Fitting a Minibinder to a Phage Tail Protein

The site on this phage tail protein from Cytophagales poses a problem of mixed chemistry. A short helical stretch offers mostly small side chains, while neighboring loops place hydrophobic groups among charged ones and exposed backbone. A binder must cover the nonpolar surface without stranding polar groups that give up their water. The structures here, like every gain or loss in binding, come from computation and not from experiment.

The target, possibly one domain of the full protein, is: MPTFIGEIKLFAGNFIPRGWLACEGQTLAISDYSGLAALIGTYYGGNGTSTFQLPDFRGKTPIGAGDGKDLTPRVLGQSGGLEIVTLQQTQIPAHNHMITSTPKVVNNLSADSTGEIKCVATAGGTQSPAKAFPAQTKKLTGDDIYSTDLTAATSAMNSAALEIETSLQGNIEVAVESVCGMTGGNLAHENMQPWLCMNYIINWDGIFPSRD

The starting 75-residue minibinder is: DEEERKERAIENLEGQLEDFKDFVKELKKKNPDNRDFVRKVVDNFKKQIRKYMKYEGLDEDDAEELFKELKKLAE

This is the structural model for those sequences.
């Protein structure tokens, strides 16, 4: 079967066969490659007056031209894609981080205790200690050693006999340190599938194809 | 049988020529003052026509009208 001008194929050899050119985007004279120029025009570049360009397949993979179902329209000579990408913050899924919190507690509480046993420094009025304060005795009949007179209870017994009242003062302060660790390195990564490099070659010396 | 093969080959050549004519017409519009360039383009294409004729076993007598049309196109 004859080879058509403009046919592109993969070639595994380390040379370009006679009648073929490597697809490396080179600029060619229309007068030297008129059949090929008539077929591919300036879809891949050139001035269209005296020159045209070949496709450049170096480091690239082909895709079909046209309006694929549910796909972006593509036209002959169009190129795109990136060999290497770096993900941006908007390109990662929503996610959470585990947080480690370390509370620090400062205890500034103090206790203050006071107390006294009240007594009455004048003569008492009862023999009963119930609801009464210690008081002086009367000479001769000295049995009334207690007083219920609250206004006269202005003296204190020996402090060794006291009952202690304690009150708390101050506060407790809590400080929380939270640490969210870093993840990811923001490094660029390769965006290519597994690939094997071969030569893309285009025929210029074969049969000129007809539309009909 | 050989006559039918030649007829098919000539039909293919006619199709090739029609497509090339359109290209040359556009090229003439872009190069109105350079007839030598257009002639070189047509002369270069004749190499492709002769290659196809050799592949199909045609001689110049079989395609005389096509070469006349190519000559007119180069003018």
């Amino acid at each position: 079967m004859p080879t058509f001008i403009g046919e592109i194929k993969l070639f595994a050899g380390n040379f370009i066969p006679r009648g073929w050119l490597a697809c490396e985007g080179q600029t060619l004279a229309i007068s030297d490659y008129s059949g090929l120029a008539a077929l591919i025009g300036t879809y891949y570049g050139g001035n269209g007056t005296s020159t045209f360009q070949l496709p450049d397949f170096r480091g690239k993979t082909p895709i079909g031209a046209g309006d694929g179902k549910d796909l972006t329209p593509r036209v002959l000579g169009q190129s795109g894609g990136l060999e290497i990408v770096t993900l941006q913050q908007t390109q990662i899924p929503a996610h959470n981080h585990m947080i480690t919190s370390t509370p620090k507690v400062v205890n500034n509480l103090s206790a203050d205790s006071t107390g006294e046993i009240k007594c009455v420094a004048t003569a008492g009025g009862t023999q009963s200690p119930a609801k009464a304060f210690p008081a002086q005795t009367k000479k001769l009949t000295g049995d009334d050693i207690y007083s219920t007179d609250l206004t006269a209870a202005t003296s204190a017994m020996n402090s060794a006999a006291l009952e202690i009242e304690t009150s708390l003062q101050g506060n407790i302060e809590v400080a929380v340190e939270s640490v969210c660790g870093m993840t990811g390195g923001n490094l660029a990564h390769e965006n290519m599938q597994p690939w094997l490099c071969m030569n893309y070659i285009i025929n210029w010396d074969g049969i000129f194809p007809s539309r009909d | 049988d050989e006559e039918e093969r030649k007829e098919r080959a000539i039909e293919n050549l006619e199709g090739q020529l029609e497509d090339f004519k359109d290209f040359v017409k556009e090229l003439k519009k872009k190069n109105p003052d350079n007839r030598d360039f257009v002639r070189k383009v047509v002369d270069n294409f004749k190499k492709q026509i002769r290659k196809y004729m050799k592949y199909e076993g045609l001689d110049e007598d079989d395609a005389e009208e096509l070469f006349k049309e190519l000559k007119k196109l180069a003018e």

The binder's first and second helices face target residues 30 to 38 and loops bearing target Pro2, Ile5, Thr49 and Phe208. Each step alters the template, the best design so far, and is compared with it.

The first step is Gln16Ile. In the first helix, Gln16 lies against target Phe208 and hydrogen bonds to its backbone. The change is computed to be favorable and enters the template. Ile16 gives up the hydrogen bond but touches target Phe208 and Ser210, and binder Tyr55 reaches target Ile207. Nonpolar contact with the ring probably repays the loss of a bond that competes with water.

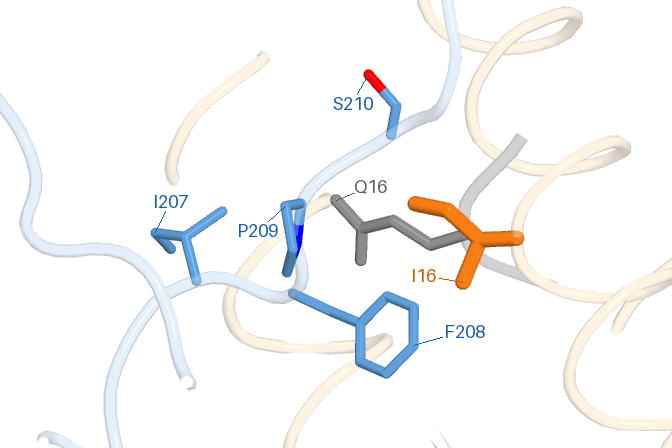
Gln16Ile beside target Phe208 and Ser210, with the old side chain gray, the new one orange and target residues blue. Only one of the repeated predictions is pictured each time, with dashes for its possible hydrogen bonds; the text counts only contacts that most of the models share.

Asp19Leu, a turn along the helix, replaces a residue that forms a salt bridge with target Arg211. The predicted effect is positive, and the change is kept. Leu19 and binder Phe20 now meet target Phe208, while binder Lys40 pairs with target Asp32. Extending the hydrophobic patch appears to be worth more than the exposed ion pair.

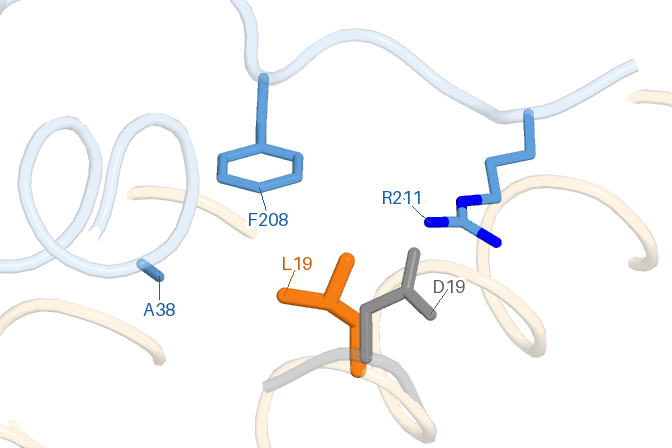
Asp19Leu with target Ala38, Phe208 and Arg211.

The next step is Leu19Ile + Leu27Tyr + Lys51Pro. Leu19 rests on target Phe208, and Leu27 only grazes target Ile30, Gly48 and Thr49. Lys51, in the second helix, touches target Ile207 and binds both the carboxylate and backbone of target Asp205. The combination is computed to be highly unfavorable, and no reliable binding pose emerges. Proline is a natural suspect, since it disrupts helices and cannot form the salt bridge, but its effect is not isolated.

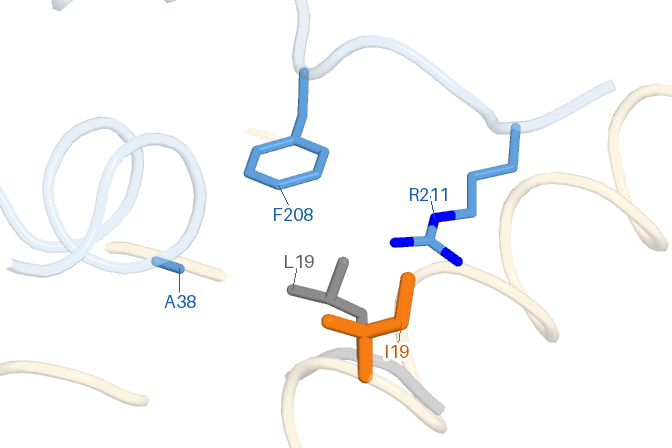
Leu19Ile, overlaid on the template's pose, near target Ala38, Phe208 and Arg211.

Lys30Tyr alters a first-helix residue that leans on target Thr49. This variant scores far below the template. Tyr30 keeps that contact, but binder Phe20 loses target Ala38 and Phe208. The rigid ring may shift the helix and loosen its packing farther along.

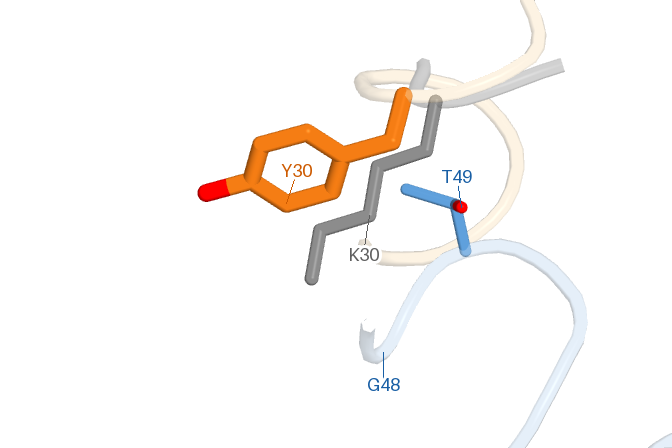
Lys30Tyr beside target Gly48 and Thr49.

Met53Ile concerns a second-helix residue with no lasting contact to the target. The predicted effect is negligible, so the template stands. Ile53 also stays clear of the interface, which probably explains the tolerance, although binder Tyr52 loses touch with target Ile207.

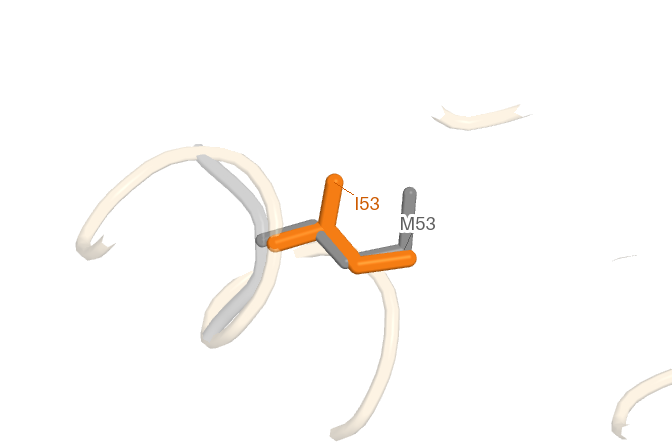
Met53Ile, with no target residue near enough to be drawn.

Asn12Gln + Asn31Ile + Tyr55Phe involves scattered positions. Asn12 touches target Ser210, Asn31 in the connecting loop hydrogen bonds to the backbone of target Thr49, and Tyr55 covers target Pro2 and Ile207. Together the changes are expected to hurt greatly. Gln12 keeps its partner, but Ile31 touches the threonine without bonding to it, and Phe55 retains only the proline. Binder Phe20 again loses target Ala38 and Phe208. The missing loop hydrogen bond may matter, though no single change can be blamed.

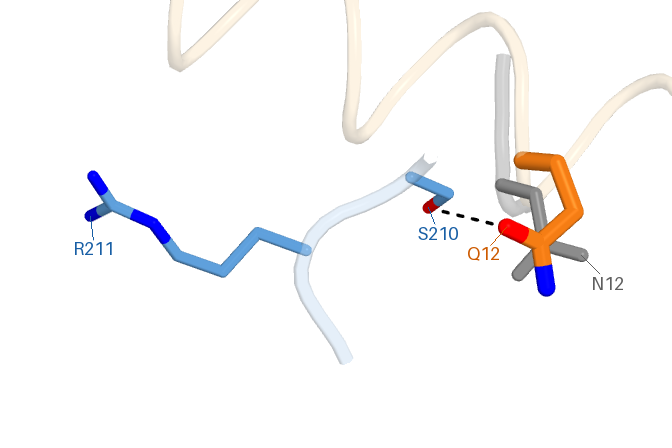
Asn12Gln beside target Ser210 and Arg211.

Ile16Gln + Phe45Tyr + Gln48His follows. Ile16 contacts target Phe208 and Ser210; in the second helix, Phe45 contacts target Ser34 and Ala38, and Gln48 meets target Ile5. The predicted effect is negative. Gln16 recovers its hydrogen bond, Tyr45 touches target Phe208 and makes a backbone hydrogen bond with target Ser34, and His48 stays on the isoleucine. Binder Lys40 loses its salt bridge. Undoing the earlier gain at position 16 plausibly accounts for part of the decline.

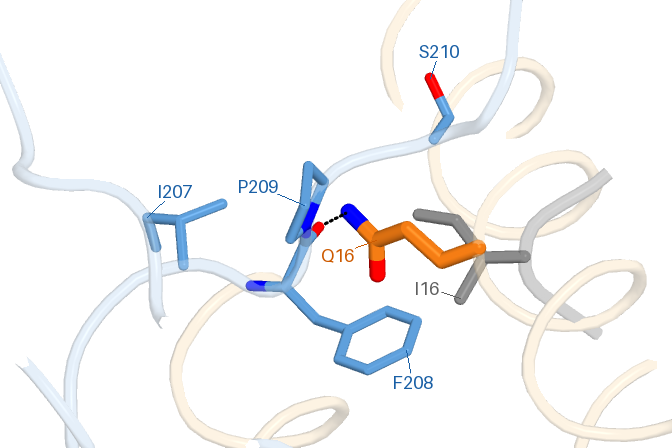
Ile16Gln with target Ile207, Phe208, Pro209 and Ser210.

Leu27Ile returns to the first-helix leucine that brushes target Ile30, Gly48 and Thr49. The change is computed to be neutral and is not adopted. Ile27 settles more definitely on target Ile30, apparently too small a difference to matter alone.

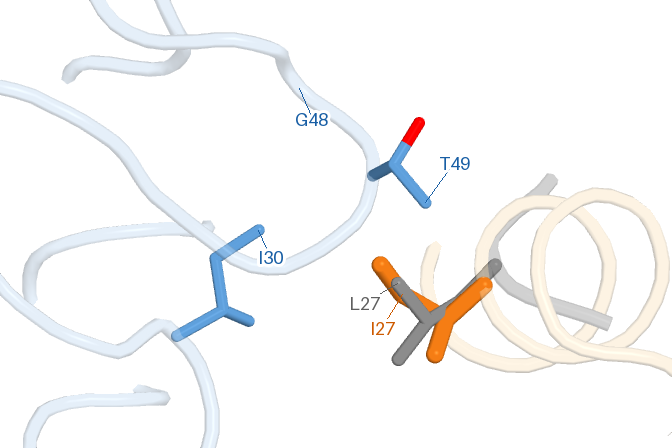
Leu27Ile near target Ile30, Gly48 and Thr49.

Phe45Trp enlarges the ring that lies against target Ser34 and Ala38. It is expected to hurt substantially. Trp45 touches target Ser34 and Phe208 and forms a backbone hydrogen bond with the serine, but binder Phe20 loses target Ala38 and Phe208. The indole probably crowds out its neighbor, so its own contacts come at a high price.

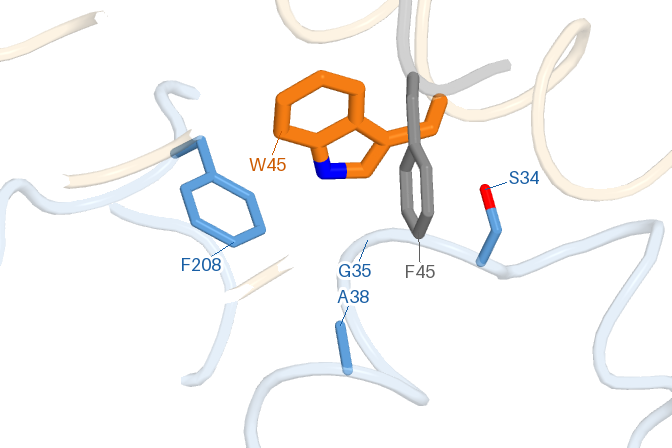
Phe45Trp among target Ser34, Gly35, Ala38 and Phe208.

Leu27Ile + Phe45Leu + Gln48Val places aliphatic side chains where the old ones graze target Ile30, touch target Ser34 and Ala38, and meet target Ile5, respectively. The variant scores above the template, and all three changes are carried forward. Ile27 rests on target Ile30, Leu45 on target Ser34, and Val48 on both target Ile5 and Phe208. Binder Asn44 gains hydrogen bonds to the backbone of target Asp32 and Ser34. Smaller side chains may let the second helix seat better. Since Leu27Ile alone is neutral, the other two are the likelier contributors, but their shares are unknown.

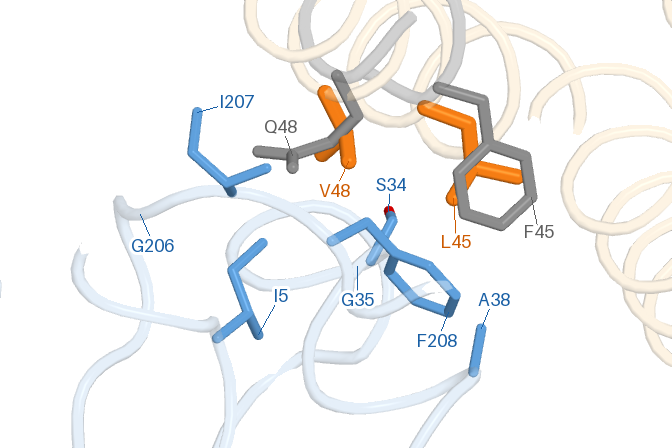
Gln48Val and Phe45Leu near target Ile5, Ser34, Gly35 and Phe208.

Phe37Leu shrinks a second-helix residue that contacts target Ser31 and Ser50. The prediction hardly moves, and the phenylalanine stays. Leu37 only skims target Ser31 and Thr49, suggesting that the ring gains little from this polar surface.

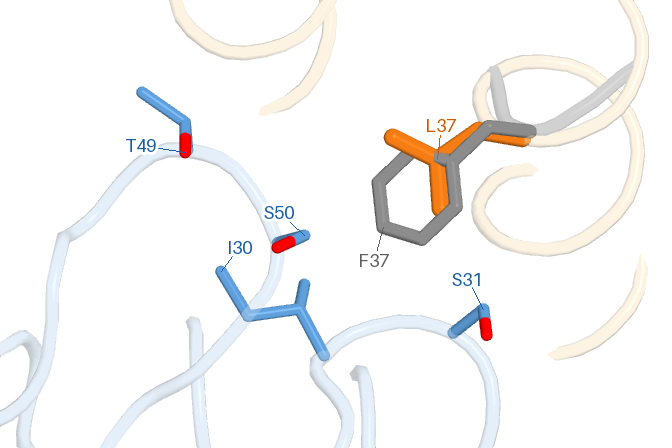
Phe37Leu with target Ile30, Ser31, Thr49 and Ser50.

In Lys30Glu + Leu45Tyr + Val48His, the outgoing residues touch target Thr49, target Ser34, and target Ile5 and Phe208, in that order. The predicted effect is strongly negative. Glu30 remains on the threonine, Tyr45 has just a backbone hydrogen bond to the serine, and His48 keeps Ile5 but loses Phe208. Crowding at position 45 would agree with the tryptophan result, although the histidine or the charge reversal could also be responsible.

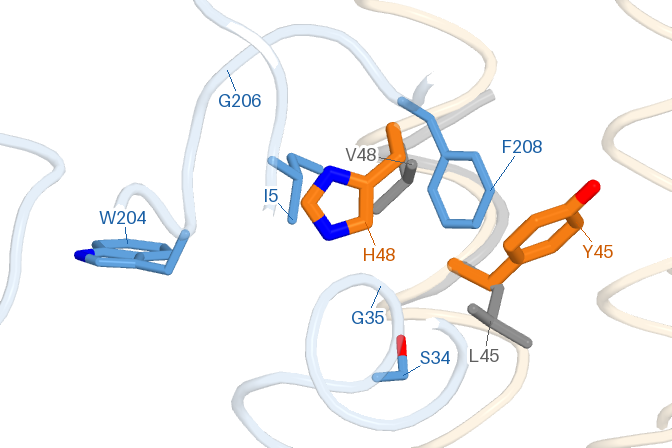
Val48His and Leu45Tyr near target Ile5, Ser34, Gly35 and Phe208.

Val48Asn puts an amide in place of the valine that spans target Ile5 and Phe208. The variant scores about level with the template, which is retained. Asn48 exchanges those contacts for a hydrogen bond to the backbone of target Gly35. A compact side chain can apparently serve here through either kind of interaction.

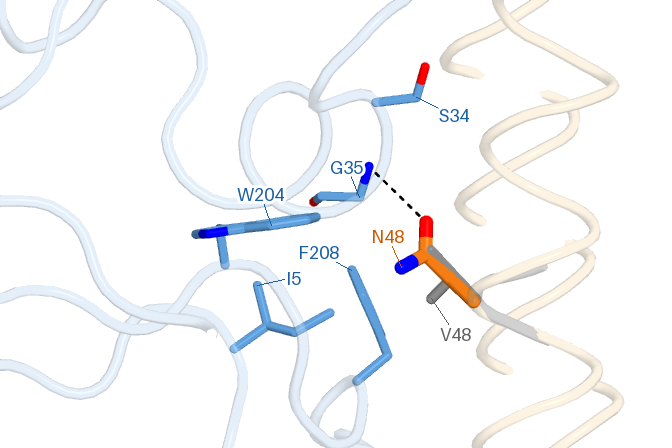
Val48Asn among target Ile5, Ser34, Gly35 and Phe208.

Tyr55Ala removes the ring lying over target Pro2 and Ile207. It is expected neither to help nor to hurt, and is set aside. Ala55 still touches target Ile207, so the ring's contact with the proline seems dispensable.

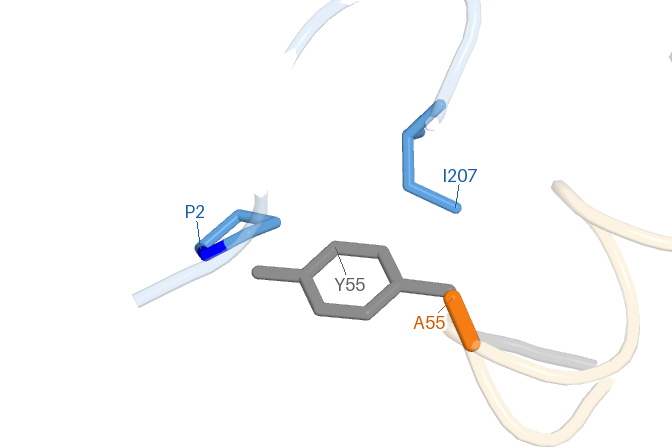
Tyr55Ala beside target Pro2 and Ile207.

Phe23Leu + Asn44His + Tyr55Leu involves both helices. Phe23 covers target Ile30, Ala37 and Ala38; Asn44 hydrogen bonds to the backbone of target Asp32 and Ser34; Tyr55 touches target Pro2 and Ile207. The combination is computed to be very unfavorable. Leu23 reaches only Ala38, His44 touches target Asp32, Tyr33 and Ser34 but loses the bond to the serine, and Leu55 keeps its partners. Because position 55 tolerates alanine, suspicion falls on the other two changes, jointly or singly.

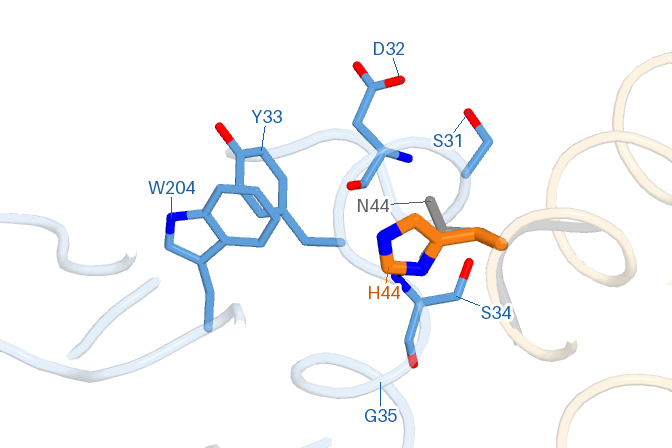
Asn44His near target Ser31, Asp32, Tyr33 and Ser34.

The best design overall carries Gln16Ile + Asp19Leu + Leu27Ile + Phe45Leu + Gln48Val. It is predicted to bind far better than the starting design, with a confidently modelled interface.

Its sequence is: DEEERKERAIENLEGILELFKDFVKEIKKKNPDNRDFVRKVVDNLKKVIRKYMKYEGLDEDDAEELFKELKKLAE

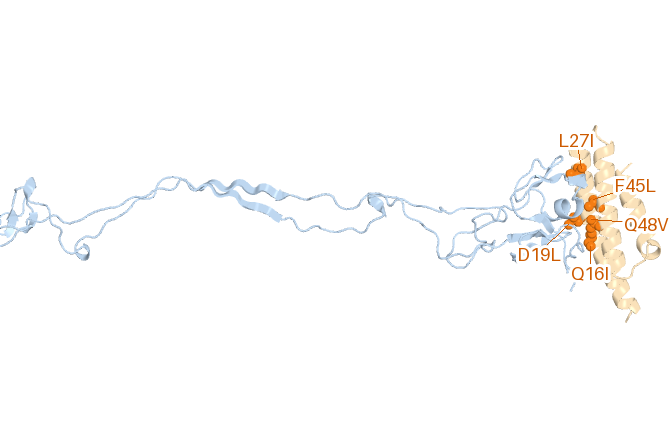
The whole final complex, with the target pale blue, the binder pale orange and side chains that differ from the start as orange spheres.

The predictions favor a hydrophobic face over target Phe208 and Ala38, built from aliphatic residues at binder positions 16 and 19 together with Phe20. They favor leucine at binder position 45 and a compact residue, valine or asparagine, at 48. Binder Phe23 over target Ile30, Ala37 and Ala38 appears worth keeping, as do the binder's polar anchors: Asn31 to the backbone of target Thr49, Asn44 to that of target Asp32 and Ser34, and Lys51 to target Asp205. The evidence for these four comes only from combined changes. Binder positions 27, 37, 53 and 55 accept the single substitutions tried. The models argue most clearly against tryptophan at binder position 45 and tyrosine at 30, both of which cost Phe20 its contacts, and more tentatively against tyrosine at 45, histidine at 48 and proline within the second helix.